# Mutating a minibinder against a GIY-YIG domain protein

A surface that mixes charged and aromatic side chains poses a difficult chemical problem. A binder must cover the rings without stranding the charges, since a charge stripped of water needs a new partner. The target here, a GIY-YIG domain-containing protein from Bacillota, presented such a surface to a 91-residue minibinder. All structures and changes in binding were computed, and none was checked by experiment.

Target sequence: MSRITDEIQRARTNKITVPDELNDHDVIRGIYGIFSEKDDDSICLYIGRSYSIADRLFASGGHICMFNSGCYKKLVPKMINESMMNGYHINIKILEVVEFVGDNYYRDMQRLSFAEANLIEEYQLAGQCLQQLPEGTWISEEKWNKRYKKKHCSGK

Starting binder: DFNVTMKLFYNPKGGKYKVRIMAEDEEEKEYILYNKSAKTLEGLKEKLEFALDDAELDLKVAKRHGRKNSDEVRFFKLMIDVLKEFLKKLE

Co-folded model of the target and the binder:
């Protein structure tokens, strides 16, 4: 049983809902959200990006790994602990899978950063993720195509 | 070849500090890889610390699942170096 599998099981024992996709240990690149839930209410606490969501949460130094260890100094494990002390349970969600396209390495990096920033802005405009510092929208696929495919089509 | 730069800005009109990490390819196209802002230097430092944590984990993932000479490994090593140097200057 891998170390990440142990931390996932520990999280579930601590009443943290973990998506089944993370059980498979496949590398899932994308955007995750950490939600505080009670009855029908669901409030997003934090949104982050990773090249591997399971590693970001459950590997050594990961947000949930730190929470499982009782280390509440950093923002995310602190928010989880405070939420659970107030009677909420935690639900981890994969908000967006952002796979490599393979056309340009830097553009692939930019796609991940854009997805994170866009989702953070969306939730913050809805009054969530308020302890997370404000983010602006970065470059969308539409703006990228407009800026760079236009150059290609012009032949200049 | 990776050409990566990091710039810190202060916008007095908005009252915000901004950090940008940019890459330039061999066709001199610029890619903004990281664009964060905060109202205080302490808040920006926190975001940079999160970015460093992310880069260190991404490097581990790239080494575990990637090829020995992958672009991901080289890029994340560079990102970690840039972030560590910048955080040191903010101390």
């Amino acid at each position: 049983m891998s170390r990440i599998t142990d931390e996932i099981q520990r999280a579930r024992t601590n009443k943290i809902t973990v998506p089944d996709e993370l059980n498979d240990h496949d590398v899932i690149r994308g955007i995750y959200g950490i939600f505080s839930e009670k009855d029908d209410d669901s409030i997003c606490l934090y949104i982050g990006r990773s090249y591997s969501i399971a590693d970001r949460l459950f590997a050594s130094g990961g947000h949930i790994c730190m929470f499982n260890s009782g280390c509440y100094k950093k923002l995310v494990p602190k928010m989880i602990n405070e939420s659970m002390m107030n009677g909420y349970h935690i639900n981890i969600k994969i908000l967006e899978v952002v796979e490599f396209v393979g056309d340009n390495y830097y553009r692939d990096m930019q796609r991940l950063s854009f997805a994170e920033a866009n989702l953070i802005e969306e939730y913050q405009l809805a009054g969530q993720c308020l302890q997370q510092l404000p983010e602006g929208t970065w470059i969308s696929e539409e703006k990228w195509n407009k800026r760079y495919k236009k150059k290609h089509c012009s032949g200049k | 070849d990776f050409n990566v730069t990091m710039k810190l800005f202060y916008n007095p009109k908005g009252g915000k500090y901004k950090v940008r990490i940019m890459a330039e390819d061999e066709e001199e196209k610029e890619y903004i890889l990281y664009n964060k802002s905060a109202k205080t230097l302490e808040g920006l430092k926190e975001k940079l610390e999160f970015a460093l944590d992310d880069a260190e984990l991404d490097l581990k993932v790239a080494k575990r699942h990637g090829r020995k000479n992958s672009d991901e490994v080289r890029f994340f090593k560079l990102m970690i170096d840039v972030l560590k140097e910048f955080l040191k200057k903010l101390e």

The binder met the target mainly through its third strand and two helices. Each trial mutated the best binder so far, called the reference, and was compared with it.

## Trial 1: Asp25→Lys, Phe50→Asn, Phe75→Trp

These mutations were predicted to impair binding severely, and no reliable complex emerged. Asp25, in strand 2, had rested against the target's Tyr106. Phe50, in helix 1, had touched target Tyr46, His63 and Leu75, while Phe75, in helix 2, lay against target Tyr105 and Met109. With charge, polarity and size changing together, no single cause could be assigned.

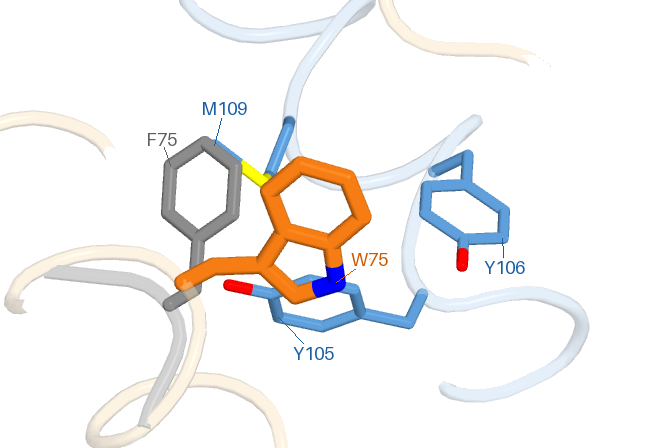
Phe75→Trp near target Tyr105, Tyr106 and Met109, with the old side chain gray, the new one orange and target residues blue. Only one of the repeated predictions is pictured each time, with dashes for its possible hydrogen bonds; a bond that most other predictions lack is treated as absent in the text.

## Trial 2: Arg20→Leu, Glu26→Pro, Lys47→Gly

This variant came out ahead in the prediction and became the reference. Lys47, in helix 1, had hydrogen-bonded to the target backbone at Leu133 and Pro134, whereas glycine only grazed Leu133. The binder's Lys36 now lay against that leucine, perhaps compensating. Positions 20, in strand 2, and 26, in a loop, had no lasting target contact before or after, so the contacts did not explain the gain.

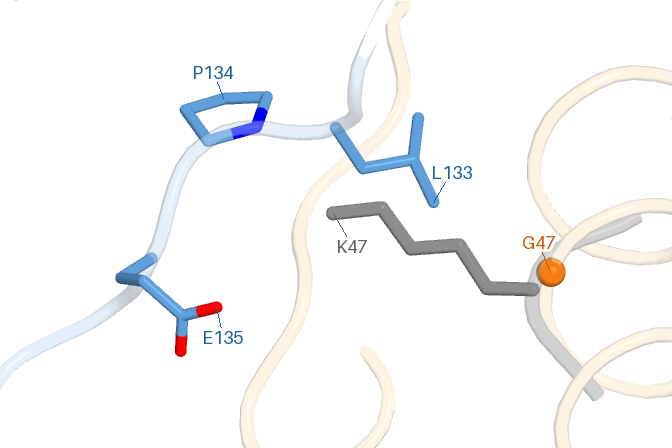
Lys47→Gly near target Leu133, Pro134 and Glu135.

## Trial 3: Glu27→Arg, Phe76→Tyr

The pair was predicted to be strongly deleterious, leaving no dependable binding geometry. Glu27 sat in a loop without a regular partner, but Phe76, in helix 2, had nestled against the target's Tyr51 and Met109. A hydroxyl may have been hard to accommodate there, although the charge reversal could also have been responsible.

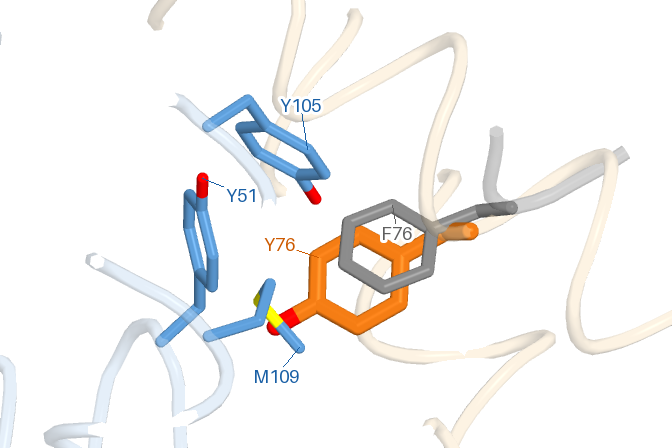
Phe76→Tyr, laid onto the earlier design's pose, near target Tyr51, Tyr105 and Met109.

## Trial 4: Lys16→Arg, Lys18→Ile, Glu30→Leu

The variant scored far below the reference and could not be placed with confidence. Neither strand 2 lysine had held a steady contact. Glu30, in strand 3, had made a backbone hydrogen bond to the target's Tyr148. Leucine retains those backbone atoms, so that bond offered no simple explanation.

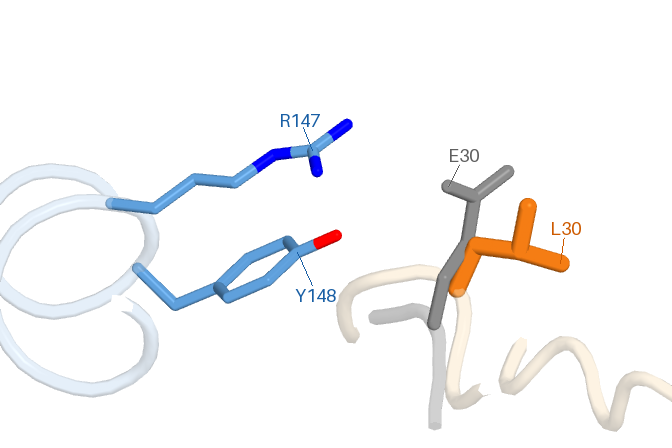
Glu30→Leu, laid onto the earlier design's pose, near target Arg147 and Tyr148.

## Trial 5: Ile32→Tyr, Ser37→Leu, Phe50→Trp

Together these were predicted to impair binding greatly, with no convincing complex. In strand 3, Ile32 had touched the target's Trp138 and made a backbone hydrogen bond to Gln110, while Ser37 paired with the backbone of target Pro134. Phe50 had lain against target Tyr46, His63 and Val76. Every replacement was larger, making crowding a plausible cause.

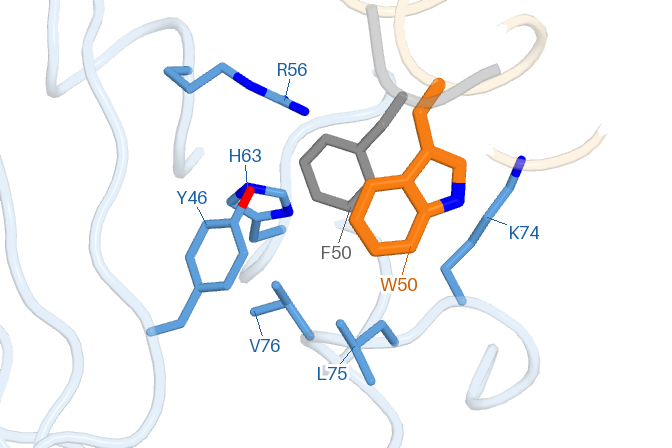
Phe50→Trp near target Tyr46, Arg56, His63 and Val76.

## Trial 6: Asp25→Lys, His65→Tyr, Glu72→Ile

This combination came out far behind in the prediction, its placement unresolved. His65, in helix 1, had touched the target's Val27, and Glu72, in helix 2, had lain against target Tyr51 and Tyr105. Asp25→Lys, beside target Tyr106, had now appeared in two severe losses, which cast suspicion on it without isolating it.

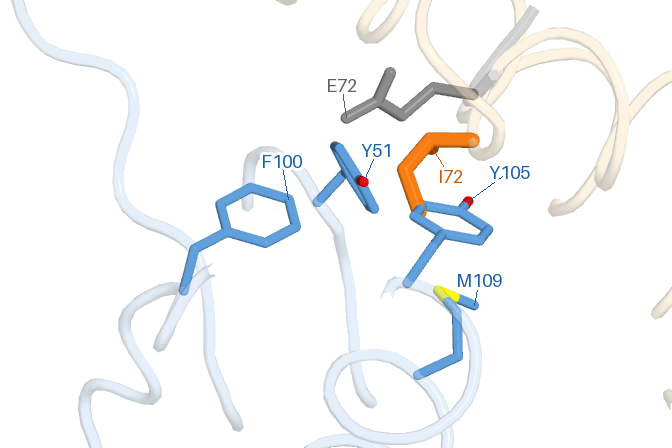
Glu72→Ile, laid onto the earlier design's pose, near target Tyr51, Phe100 and Tyr105.

## Trial 7: Lys16→Arg, Ser37→Ala, Leu57→Ser

The set was predicted to be beneficial and was carried forward. Leu57, in helix 1, had leaned on the target's Arg56, whereas serine only brushed Asp55 and Arg56. Nearby, the binder's Asp58 gained a hydrogen bond to target Ser50, although its Asp54 came close to the like charge of target Glu116. Arg16 and Ala37 touched target Pro134 lightly, without the backbone bond seen for Ser37. A small polar residue at 57 may have suited its charged surroundings, but its contribution was not separable.

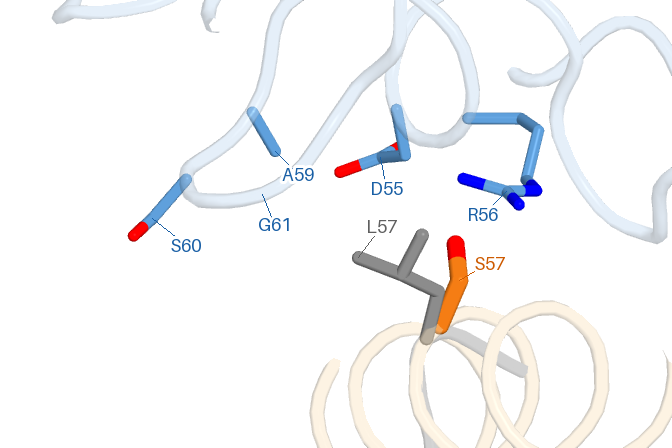
Leu57→Ser near target Asp55, Arg56 and Ser60.

## Trial 8: Val61→Asp, Glu72→Leu

These mutations scored far below the reference, yielding no trustworthy complex. Val61, in helix 1, had fitted against the target's Tyr51, Ser52 and Asp55, so aspartate there risked repulsion from Asp55. Glu72 had hydrogen-bonded to target Tyr51. Neither leucine nor the earlier isoleucine could supply that side-chain bond.

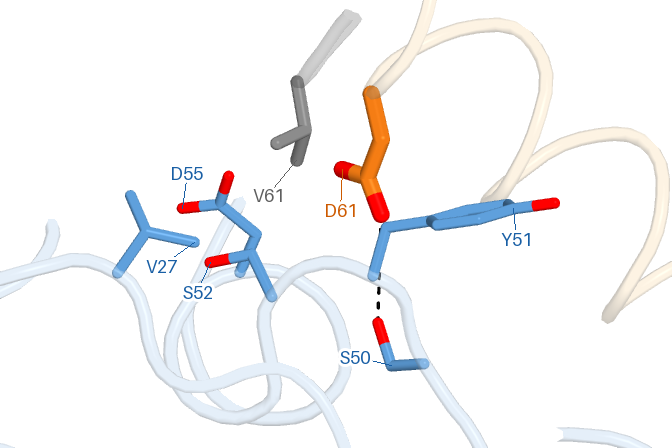
Val61→Asp near target Tyr51, Ser52 and Asp55.

## Trial 9: Tyr31→Phe, Gly47→Phe, Lys60→Pro

The variant was predicted to impair binding and was set aside. Tyr31, in strand 3, had lain among the target's Asn104, Tyr106, Arg107, Gln110 and Trp144. Phenylalanine, lacking the hydroxyl, lost Asn104 and Trp144. Phe47 made fuller contact with target Leu133, but the binder shifted overall. Pro60 lost a light touch on target Ser60 and, lacking an amide hydrogen, may have distorted helix 1.

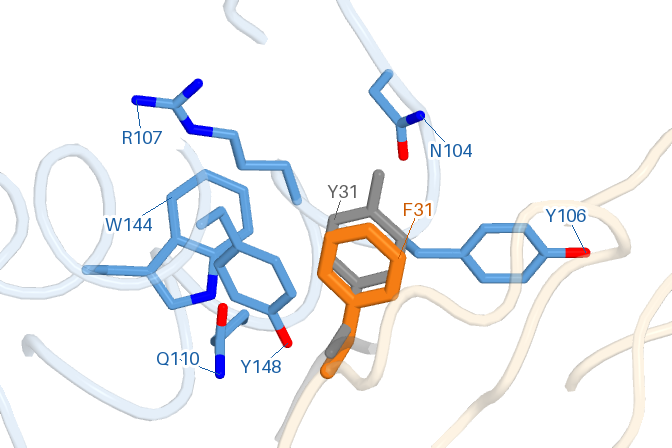
Tyr31→Phe near target Asn104, Tyr106, Arg107, Gln110 and Trp144.

## Trial 10: Lys18→Ile, Lys29→Glu, Gly43→His

This set was predicted to improve binding and became the reference. In strand 3, Glu29 kept the lysine's contact with the target's Tyr148 and added a hydrogen bond to His152. An acid plausibly suited a target helix that also carried Arg147 and Lys151. Ile18 skimmed target Gly136 and Thr137, while His43, in helix 1, grazed Leu133 as glycine had. The binder's Asn35 also gained a hydrogen bond to the Gly136 backbone.

With Arg16 and Ile18 both accepted, Glu30→Leu became the likeliest source of the loss in trial 4, although the background had changed.

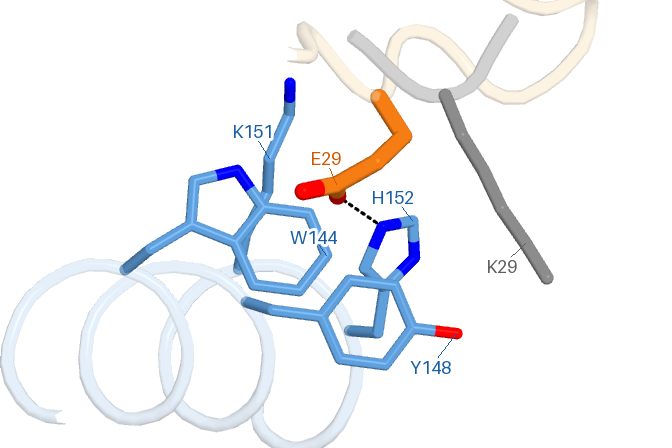
Lys29→Glu near target Tyr148, Lys151 and His152.

## Trial 11: His43→Phe, Asp54→Glu

The pair was predicted to be highly deleterious, and no credible arrangement was found. His43 had been marginal, but Asp54, in helix 1, had formed a salt bridge with the target's Arg56 while lying near Glu116. An extra methylene could have moved the carboxylate away from its partner or toward the like charge. An effect of Phe43 could not be excluded.

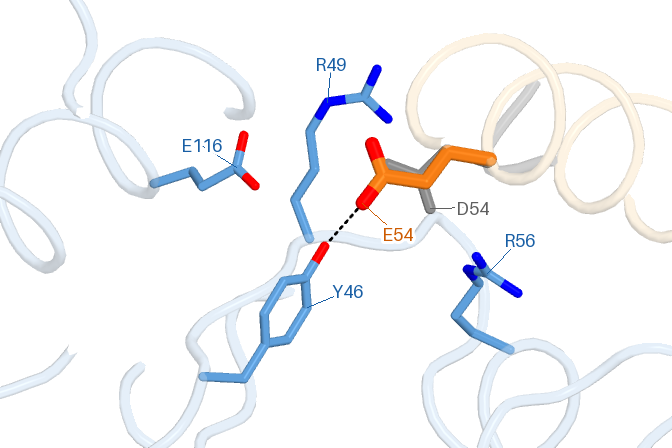
Asp54→Glu near target Arg49, Arg56 and Glu116.

## Trial 12: Leu20→Met, Ile32→Thr

These mutations were predicted to be neutral, and the reference was retained. Position 20 still had no persistent partner. Thr32 lost isoleucine's contact with the target's Phe114 but kept the backbone hydrogen bond to Gln110, suggesting that a smaller β-branched residue could serve in this strand.

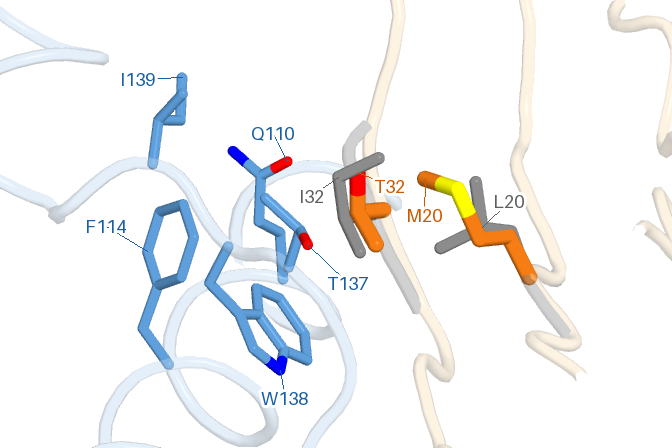
Ile32→Thr and Leu20→Met, with target Gln110, Phe114, Thr137 and Ile139.

## Trial 13: Phe2→Leu, Phe50→Asp

The variant scored above the reference and replaced it. Leu2, in the N-terminal loop, preserved the contact with the target's Tyr106. Position 50 changed character: phenylalanine had covered target Tyr46, His63, Leu75 and Val76, whereas aspartate hydrogen-bonded to Tyr46 and formed a salt bridge with Arg56. Pairing these polar groups apparently outweighed the lost nonpolar contact, though Leu2 may have contributed. The asparagine in trial 1 had offered similar size without the charge.

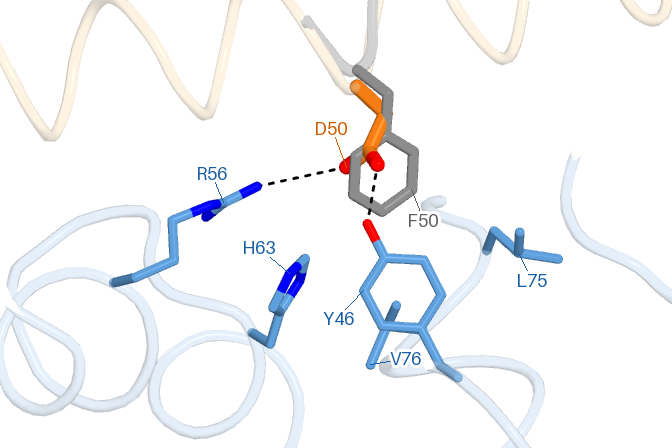
Phe50→Asp near target Tyr46, Arg56, His63, Leu75 and Val76.

## Trial 14: Leu20→Ile, Asp50→Phe

This pair came out behind in the prediction. The restored phenylalanine touched the target's Tyr46 and Leu75 but gave up the hydrogen bond and salt bridge. The binder's Glu28 also lost a backbone bond to target Lys151. Because Ile20 merely brushed target Thr137, as leucine had, the comparison strengthened the case for Asp50.

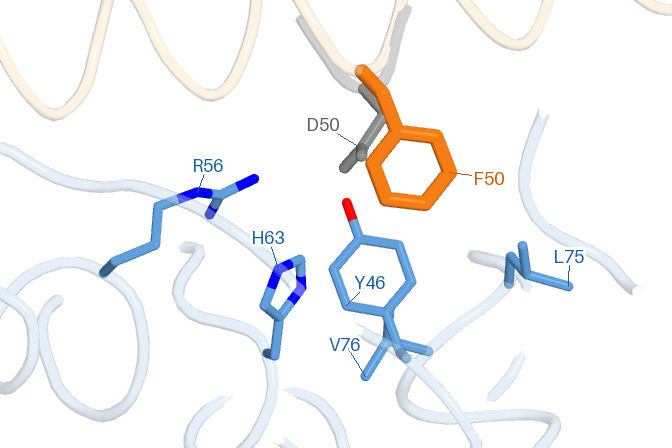
Asp50→Phe near target Tyr46, Arg56 and Leu75.

## Trial 15: Tyr31→Trp, Lys36→Met, Asp71→Glu

The set was predicted to be deleterious. Trp31 reached the target's Asn104 but, like phenylalanine, lost Trp144. Met36, in strand 3, touched target Pro134 and could not retain lysine's salt bridge with Glu116, while neighboring Asn35 lost its backbone pairing with target Gly136. Glu71, in helix 2, gained a hydrogen bond to target Tyr106, and new salt bridges formed elsewhere, but these apparently did not make up for the disturbed strand.

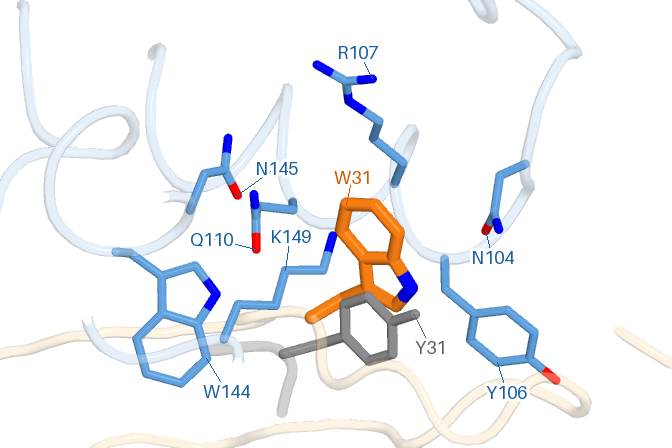
Tyr31→Trp near target Asn104, Tyr106, Arg107 and Trp144.

## Trial 16: Tyr31→Leu, Asp50→Tyr, Asp58→Ile

These mutations scored far below the reference, with no reliable docking geometry. They removed the ring at 31, the charge facing the target's Arg56, and the helix 1 carboxylate of Asp58, which had hydrogen-bonded to target Ser50 and the Tyr51 backbone. Any of these losses could have mattered.

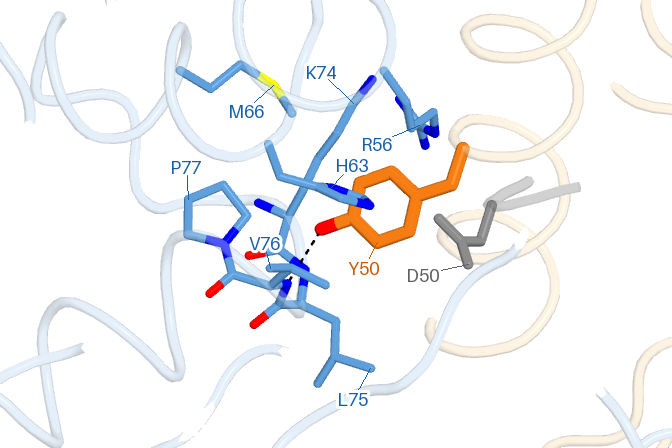
Asp50→Tyr near target Arg56, His63, Lys74 and Leu75.

## Trial 17: Asn35→Ile, Asp50→Phe, Phe75→Val

The combination was predicted to impair binding. Asn35, in strand 3, had hydrogen-bonded to the target's Glu135 and the backbone of Gly136 and Thr137. Isoleucine, with no polar side-chain atoms, only skimmed target Ser113, Ala117 and Ile139, and the binder shifted. Phe50 again forfeited the Arg56 salt bridge. Val75 kept its contacts with target Tyr106 and Met109, so the polar losses seemed the likelier cause.

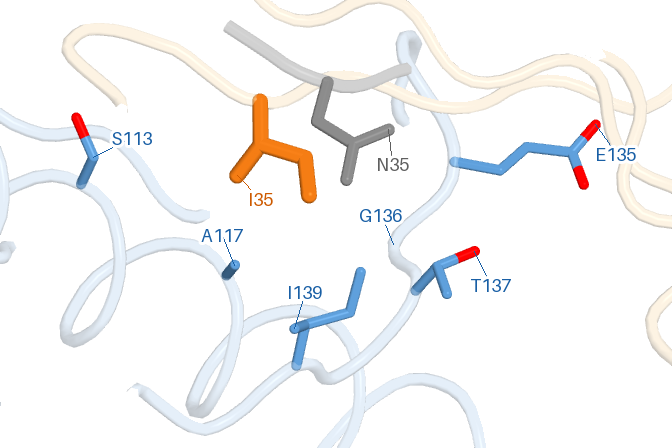
Asn35→Ile near target Glu135, Gly136, Thr137 and Ile139.

## Trial 18: Ala38→Leu, Lys60→Ser, His65→Gln

This variant came out far behind in the prediction. Although larger, Leu38 in strand 3 made less contact with the target's Leu133 than alanine had. Gln65 only grazed target Val27, and the binder's Ser60 lost lysine's slight contact. The binder moved, losing distant contacts with target Tyr106, Arg107 and Lys151. Bulk at 38 may have displaced the strand, but this was not tested alone.

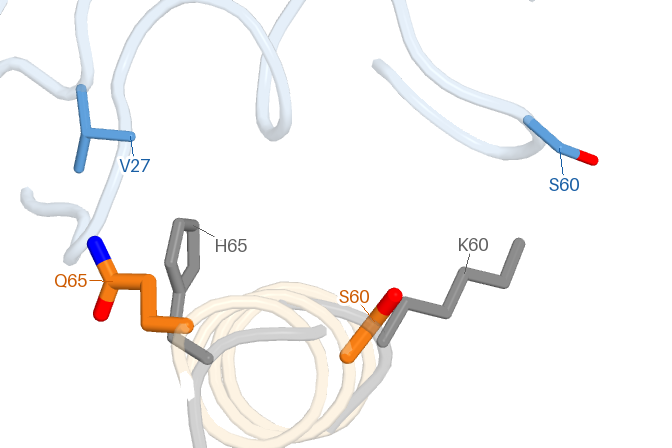
His65→Gln and Lys60→Ser, with target Val27 and Ser60.

## The resulting binder

The best design came from trial 13 and carried the mutations of trials 2, 7, 10 and 13. It scored far above the starting binder, with a confidently predicted interface.

Its sequence: DLNVTMKLFYNPKGGRYIVLIMAEDPEEEEYILYNKAAKTLEHLKEGLEDALDDAESDLKVAKRHGRKNSDEVRFFKLMIDVLKEFLKKLE

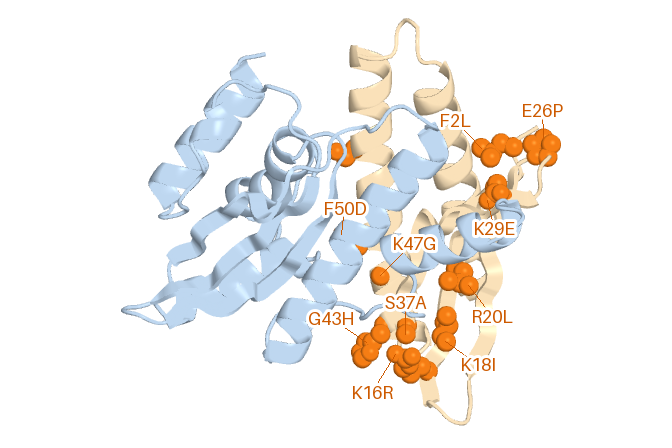
The whole final complex, with the target pale blue, the binder pale orange and side chains that differ from the start as orange spheres.

## What the predictions favor

Because mutations were tested in groups, the preferences at individual positions remain inferences. Along binder strand 3, the predictions favored tyrosine at 31 among the target's Tyr106, Arg107 and Trp144, asparagine at 35 against its Glu135–Thr137 loop, and lysine at 36 opposite its Glu116. Positions 32, 37 and 38 fared best with modest side chains, and acids at 29 and 30 suited the nearby basic target helix.

In helix 1, they favored short acids: Asp50 and Asp54 at the target's Arg56, Asp53 at its Lys74, and Asp58 at its Ser50 and Tyr51. Val61 and His65 supplied close packing. In helix 2, Phe75 and Phe76 covered target Met109 and neighboring tyrosines, while Glu72 hydrogen-bonded to Tyr51.

The changes to avoid, on these predictions, were nonpolar replacements for hydrogen-bonding or salt-bridging side chains, added bulk at close contacts, lysine at 25, an acid at 61 and proline within helix 1.